Tuning a minibinder against a Rathayibacter DUF6924 protein

The target, a DUF6924 domain-containing protein from Rathayibacter: MTISKIPRTKQVPVLRCDYSNDELWEHTWQEIQNATEEDFQPTVERVEDRSWDGLDTAVALEMVRSLKKSYPHPLVFFADAITMSTPEHTLFVAWAWKDEYEGQSMRCLPSDVLAIENNVIDNMPWEEFYDLVGEDGVSRME

The starting design, an 88-residue minibinder: GERERALKILIATAVHVYLNREGLKGSPEDIRELLELVAEVKRKFPEEFRRKLERVRRKMRGKPPKNISARLVKLDIYYPRRFLRRLQ

Folding the sequences together gives this model.
């Protein structure tokens, strides 16, 4: 089975990687969107491709490693089986650029997508969010 | 725990604001709030601030200072700021 490449989207992509529960997927998306603060919105877009159903994090990282240096976004988010099965609905997020953070990844709360996505270009760097990662692999600001 | 994460975020934020203080963009109120954060963190956690400052300064060596947005930085402390008074 051929797994589709990560697309070049207008906004930072959130890839749907578990298709077992449409309602939970919509709920997780609402958690991301409801993190709006004043004049800021998460500038992310959800993307669906059934070839991603059931992918694990090793596959997700290989997909990110395959990105060209010209990939426009610093991050790719994945809503995977762990997202659907854990009470916090944590997303897998990987650094997408070929720089000092290449190969780094973590999990994050849907509510933290706003802060992470909006800061990592030229404001607060990725490492400050990465340094919050706990023993369970989740970076939490709350 | 939550307290430890709040401290890490507040210290990191204060250090990055401090290092880029001359290029902060935003309203005078937002900038003042962040500079007050810097002062409070330096006073309450001087050793932690100095250690983080040294690490960040090394990584920024030879790089120009950033013109960071006060409004965007405030997203980082949205949740942790409730603990500032409790971190004494």
């Amino acid at each position: 089975m051929t797994i589709s490449k990560i697309p070049r989207t207008k906004q930072v992509p959130v890839l749907r990687c578990d298709y077992s529960n449409d309602e939970l997927w919509e709920h997780t998306w609402q958690e991301i969107q409801n993190a709006t603060e004043e004049d800021f919105q998460p500038t992310v877009e959800r993307v669906e491709d059934r070839s991603w159903d059931g992918l694990d994090t090793a596959v997700a990282l290989e997909m990110v490693r395959s990105l060209k240096k010209s990939y426009p976004h610093p991050l790719v988010f994945f809503a995977d089986a762990i997202t659907m099965s854990t009470p916090e609905h944590t997303l897998f997020v990987a650094w997408a650029w070929k720089d000092e953070y290449e190969g780094q990844s973590m999990r994050c709360l849907p509510s933290d997508v706003l802060a992470i996505e909006n800061n990592v270009i030229d404001n607060m760097p990725w490492e400050e969010f990465y340094d919050l990662v706990g023993e369970d692999g989740v970076s939490r600001m709350e | 725990g939550e307290r430890e994460r709040a401290l890490k975020i507040l210290i990191a934020t204060a250090v990055h604001v401090y290092l880029n203080r001359e290029g902060l963009k935003g309203s005078p109120e937002d900038i003042r709030e962040l500079l007050e954060l810097v002062a409070e963190v330096k006073r309450k956690f001087p050793e932690e601030f100095r250690r983080k400052l040294e690490r960040v300064r090394r990584k920024m060596r030879g790089k120009p200072p950033k013109n960071i947005s006060a409004r965007l930085v405030k997203l980082d402390i949205y949740y942790p700021r409730r603990f500032l008074r409790r971190l004494q």

The site combines acidic loops with short helices that offer both polar and greasy side chains. The binder's first helix lies along target Met124, Glu128 and Leu132 and reaches toward the end of the chain at Glu142. Its fourth helix covers target Phe40, Leu114, Asn119 and Asn123, while lysines on its third meet target Glu127 and Glu128.

Every structure and change in binding here is computed, not measured. Each candidate makes one or more swaps in the running best, which at first is the starting design.

The A6V variant looks, in the prediction, like a much worse binder than the running best. Binder Ala6, in the first helix, has no steady contact with the target, and valine only grazes target Glu142. Binder Lys74 even gains a salt bridge to target Glu38, so the contacts don't explain the drop. A branched side chain may sit badly in this helix.

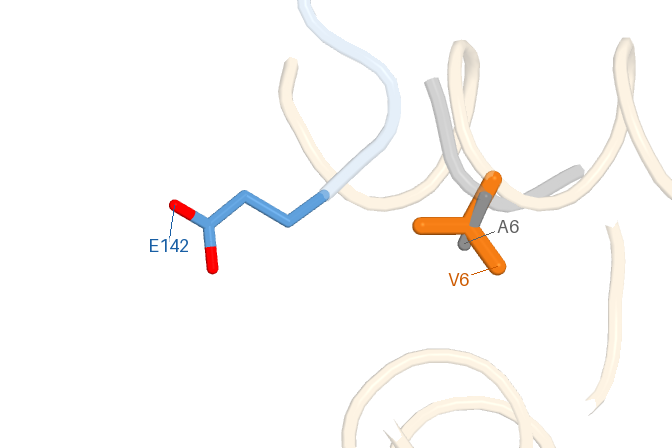
The A6V swap beside target Glu142, with the old side chain in gray, the new one in orange and target residues in blue. In every panel, a dashed line is a polar contact in that particular model; some don't hold up in repeat predictions, and the text doesn't count them.

Compared with the running best, the binder carrying H16F shows a large loss of predicted affinity. Binder His16 rests against target Met124, Pro125 and Glu128 and hydrogen-bonds to that glutamate. With phenylalanine, no reliable bound arrangement emerges. Its ring cannot make the hydrogen bond, which may be what this spot requires.

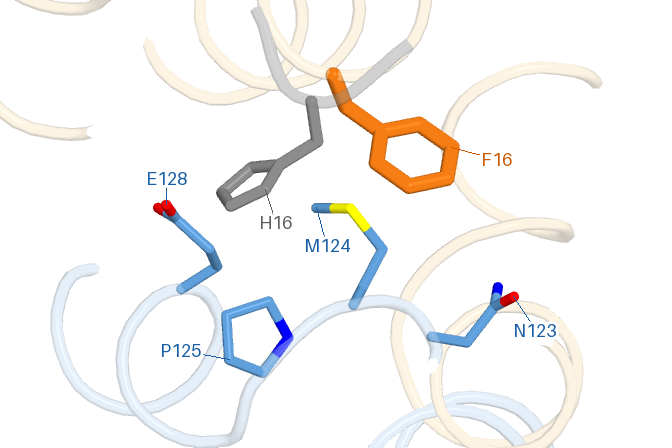
H16F laid onto the earlier design's pose, with target Asn123, Met124, Pro125 and Glu128.

For K52H, K59A and Y78F together, predicted binding heads sharply downward. Binder Lys52 forms salt bridges with target Glu128 and Asp131, Lys59 pairs with target Glu127, and Tyr78 leans on target Glu37. The variant has no dependable pose. Removing positive charge opposite an acidic patch is a plausible cause, but the swaps can't be separated.

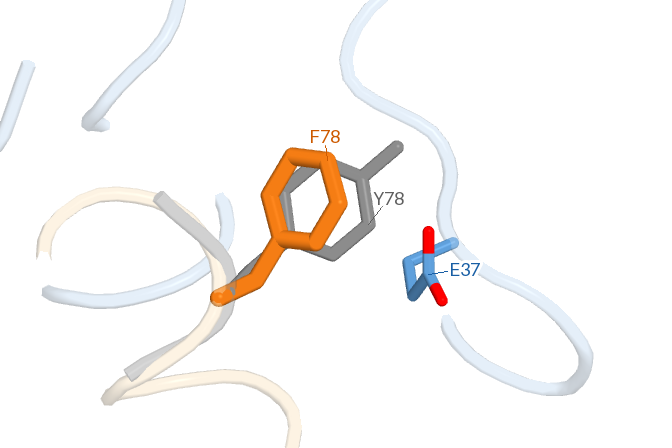
Y78F laid onto the earlier design's pose, near target Glu37.

With A6V and R71K in place, the binder is expected to hold the target far more loosely. Binder Val6 makes no steady contact. In the fourth helix, Lys71 keeps the arginine's contact with target Phe40 but loses its salt bridges to target Glu38 and Asp39. Since A6V does badly alone, this says little about R71K.

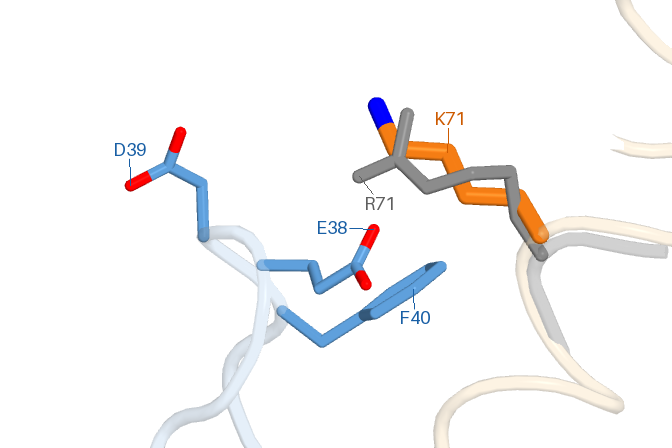
R71K with target Glu38, Asp39 and Phe40.

Modelled binding with A12L and L75Y worsens greatly. Binder Ala12 sits against target Glu128, and Leu75 nestles among target Glu37, Phe40, Leu114 and Ala115. The variant cannot be placed on the target with confidence. Both swaps add bulk, so crowding at either spot could be responsible.

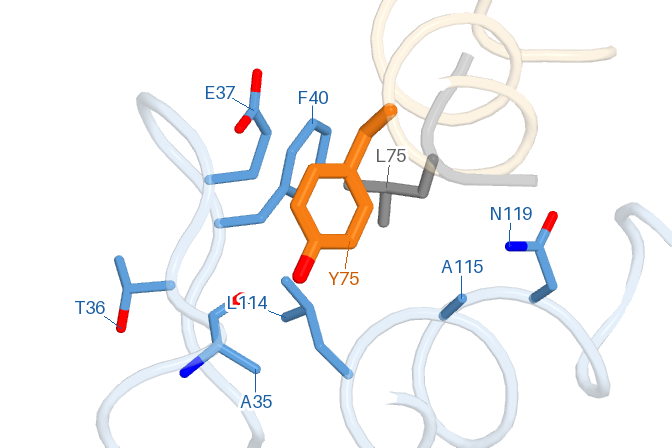
L75Y laid onto the earlier design's pose, with target residues including Glu37, Phe40, Leu114 and Ala115.

Against the running best, R71K with L72M and K74R likely wins on predicted binding. Binder Lys71 trades the arginine's salt bridges for simple contact with target Asp39 and Phe40. Like the leucine, Met72 touches target Phe40, Asn118 and Asn123, but it presses against Asn119 where there was a backbone hydrogen bond. Position 74 has no steady contact before or after. Flexible methionine may fit this surface better, though no swap can take sole credit. All three carry forward.

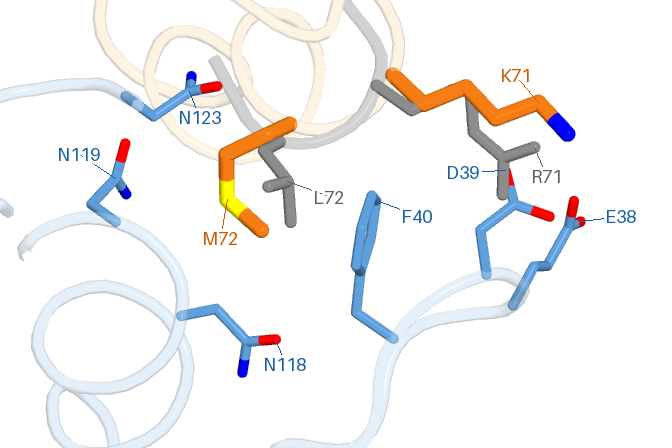
L72M and R71K with target Glu38, Asp39, Phe40, Asn118, Asn119 and Asn123.

The variant with A6V, E22A and M60R is modelled as a much worse binder than the running best. Binder positions 22 and 60 stay clear of the target, while Val6 now presses on target Glu142. The pose shifts, bringing binder Glu2 close to that same negative charge and breaking the salt bridge from binder Lys52 to target Asp131. A6V is again a suspect.

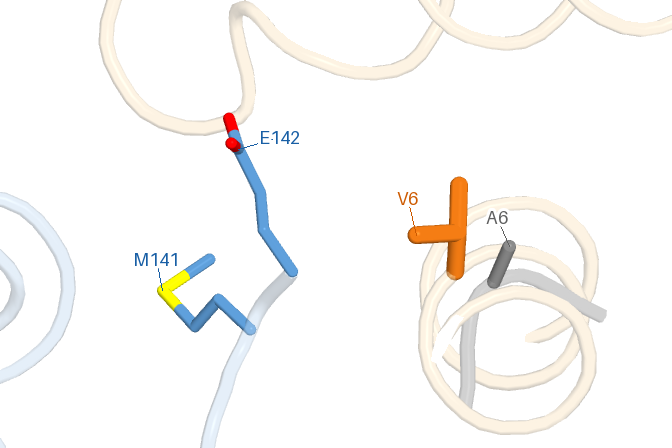
A6V with target Met141 and Glu142.

Relative to the running best, I11V brings a steep loss of computed affinity. Neither isoleucine nor valine at this first-helix position holds a contact with the target. Elsewhere, binder Arg74 gains a salt bridge to target Glu38 and binder Met72 leaves target Asn119. These distant changes offer no clear explanation.

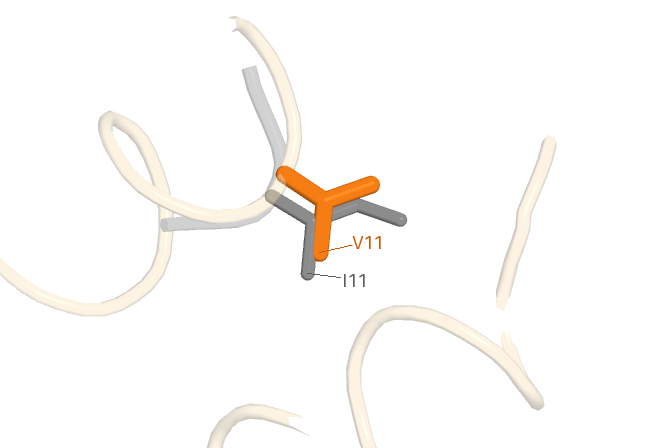
I11V, with no target residue close enough to draw.

For E2R paired with I11V, the predicted direction is upward. Binder Val11 still has no target contact, but Arg2 settles against target Glu142, which Glu2 only brushed. Because I11V alone does so poorly on the same background, the credit points to E2R. It probably turns repulsion into attraction at the target's acidic tail. Both swaps join the running best.

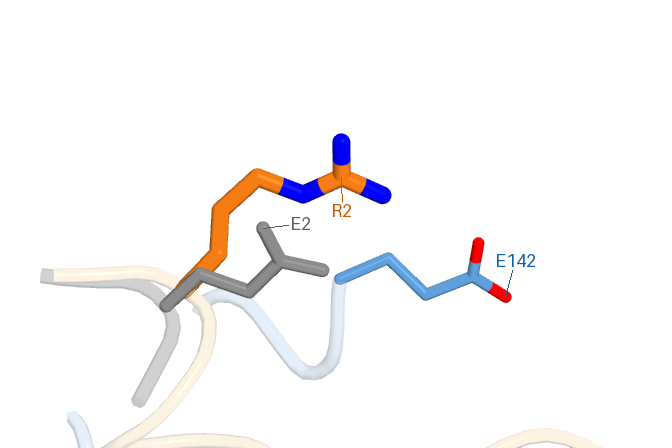
E2R beside target Glu142.

Once P80M is introduced, the binder is predicted to grip the target more tightly. Neither residue makes a steady target contact, and binder Ile68 loses its contact with target Asn123, so the interface doesn't account for the gain. Proline disrupts helical hydrogen bonding, and replacing it may steady the binder's fourth helix. P80M is kept.

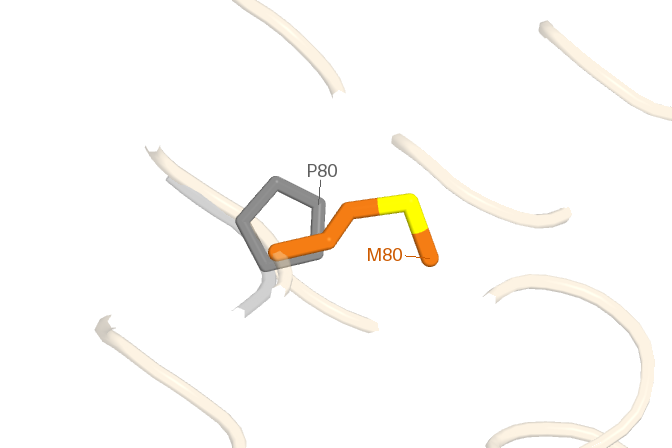
P80M, with no target residue near enough to be shown.

Computed binding with M72Q and R74N holds about level. In the current pose, binder Met72 lies across target Asn118, Asn119, Asp122 and Asn123. Glutamine gives up Asn118 but hydrogen-bonds to Asn119, perhaps an even trade on so polar a patch. Binder position 74 now touches target Phe40 with either side chain. The running best is unchanged.

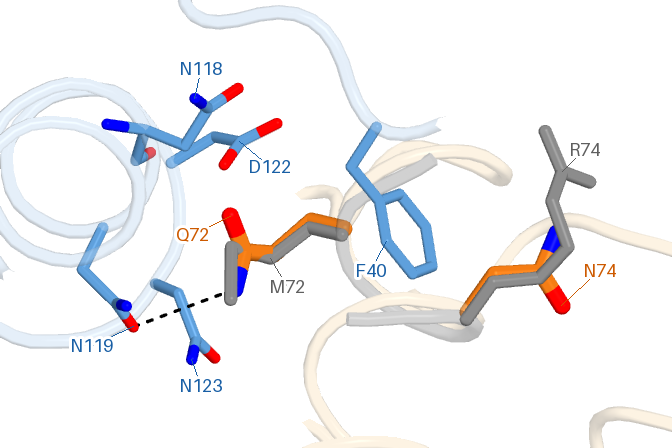
M72Q and R74N with target Phe40, Asn118, Asn119, Asp122 and Asn123.

Against the running best, R5L with D76L likely loses on predicted binding, and by a wide margin. Binder Arg5 hydrogen-bonds to the backbone of target Arg140 and Glu142, and binder Asp76 to target Asn123. The leucines still touch those residues, and Leu5 adds target Leu132, but neither side chain can hydrogen-bond. Greasy contact seems a poor substitute at one or both positions.

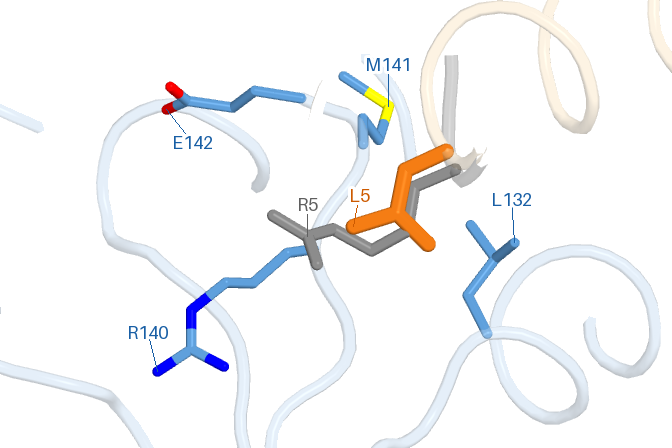
R5L with target Leu132, Arg140, Met141 and Glu142.

The variant with K52T, M72G and D76N looks neither better nor worse than the running best in the prediction. Binder Thr52 drops the salt bridge to target Glu128, while Gly72 and Asn76 only skim the target's asparagine-rich patch. However, binder Arg55 takes over Glu128 and binder Asn20 hydrogen-bonds to target Asn123, which may compensate. The swaps are not carried forward.

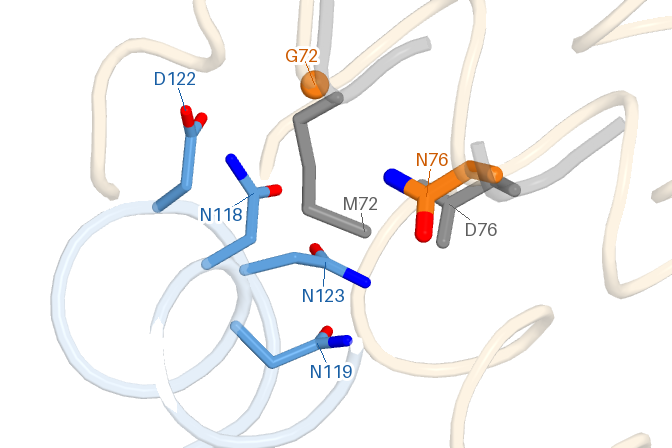
M72G and D76N with target Asn118, Asn119, Asp122 and Asn123.

Compared with the running best, the binder carrying A6S shows essentially no change in expected affinity. Binder Ala6 grazes target Met141, and serine grazes both Met141 and Glu142. Set beside the valine results, this suggests that the position favors a small side chain. Alanine stays.

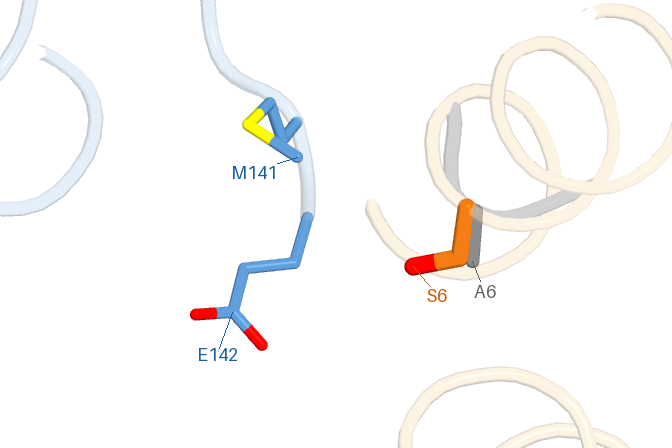
A6S with target Met141 and Glu142.

For I9L with K71W, predicted binding moves neither up nor down. Binder Ile9 rests on target Met124 and Phe129, and leucine shifts to Phe129, Leu132 and Met141, still among hydrophobic neighbors. Binder Lys71, by now hydrogen-bonded to target Asn118 and the Gln41 backbone, gives way to a tryptophan lying on target Phe40. Aromatic contact may offset the lost bonds. Neither swap is kept.

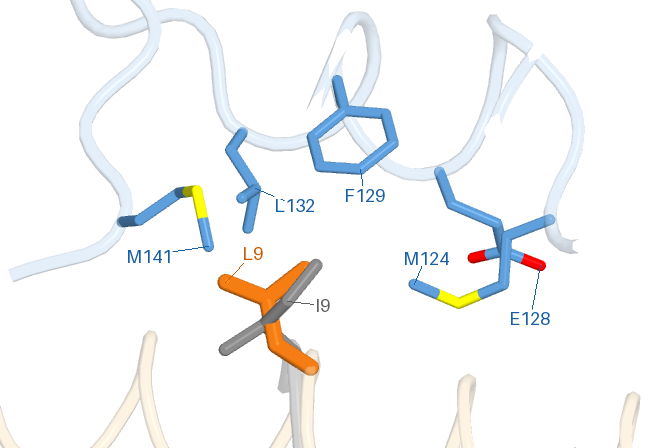
I9L with target Met124, Glu128, Phe129, Leu132 and Met141.

Given I9P, K52L and R74Y, the binder is modelled to bind far more loosely. Binder Pro9 leaves target Met124 and Phe129 for Leu132 and Met141, and Leu52 loses the salt bridge to target Glu128. Tyr74 stays on target Phe40 and adds a hydrogen bond to Glu38. Proline may distort the first helix, where binder Arg2, Arg5 and Thr13 all lose contacts, though its effect isn't isolated.

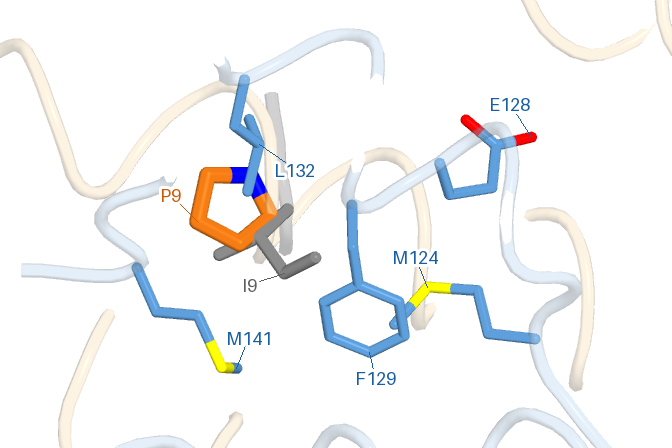
I9P with target Met124, Glu128, Phe129, Leu132 and Met141.

Predicted binding with K71R, M72V and L75K worsens. Binder Arg71 keeps the bond to the target's Gln41 backbone but not to Asn118, and Val72 reaches only target Asn123. Lys75 retains target Asn118 while losing the leucine's contacts with Phe40 and Leu114. Putting a charge into that greasy spot may be part of the cost.

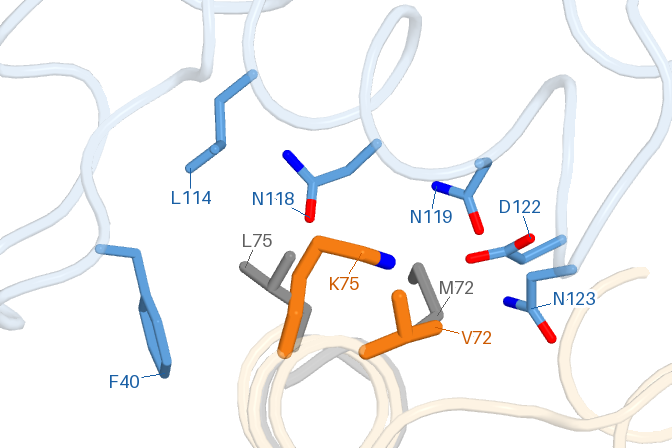
M72V and L75K with target Phe40, Leu114, Asn118, Asn119, Asp122 and Asn123.

Against the running best, A12L with K71R and F83I likely loses on computed binding. Binder Leu12 touches target Glu128 as alanine did, and Arg71 keeps the lysine's hydrogen bonds. But Ile83 hardly reaches target Glu142, whereas phenylalanine covered both it and Met141. Binder Ile9 and Thr13 also slip off target Met124. Extra bulk at position 12 or the missing ring at 83 could be responsible.

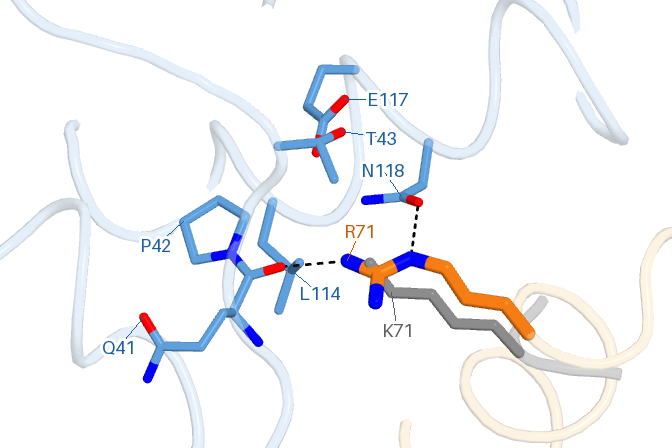
K71R with target residues including Gln41, Leu114, Glu117 and Asn118.

The overall best carries E2R, I11V, R71K, L72M, K74R and P80M. It has a confidently modelled interface and is predicted to bind far better than the starting design.

Its sequence: GRRERALKILVATAVHVYLNREGLKGSPEDIRELLELVAEVKRKFPEEFRRKLERVRRKMRGKPPKNISAKMVRLDIYYMRRFLRRLQ

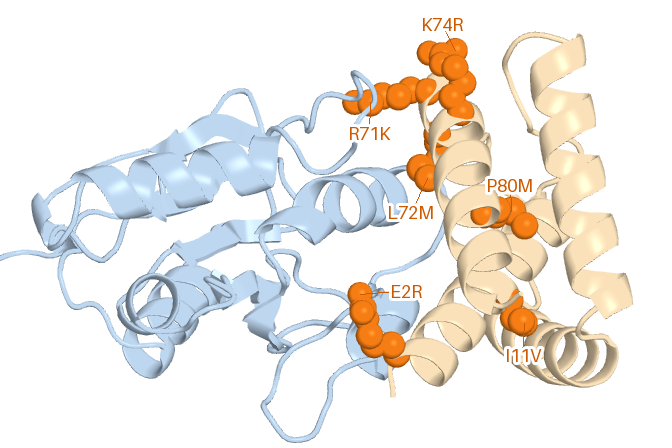
The whole final complex, with the target in pale blue, the binder in pale orange and side chains that differ from the start as orange spheres.

The predictions favor a binder that meets this target's acids with positive charge. Binder Arg2, Arg82 and Arg86 form salt bridges with target Glu142, and Arg5 holds the backbone of that tail. Lysines at 52, 59 and 63 pair with target Glu128, Glu127 and Glu100, though Arg55 appears able to stand in for Lys52. Position 16 favors histidine, which both fits against target Glu128 and hydrogen-bonds to it.

Hydrophobic side chains carry the rest: isoleucine or leucine at binder position 9 against target Phe129, leucine at 75 against target Phe40 and Leu114, and aromatic rings at 78, 79 and 83. Positions 71, 72 and 74 seem more forgiving, and small residues look safest at 6 and 12. The predictions argue against an acid at 2, valine at 6, phenylalanine at 16 and proline at 80. On evidence from combined swaps only, they also discourage proline at 9, tyrosine or lysine at 75, and replacing the hydrogen-bonding side chains at 5 and 76 with leucine.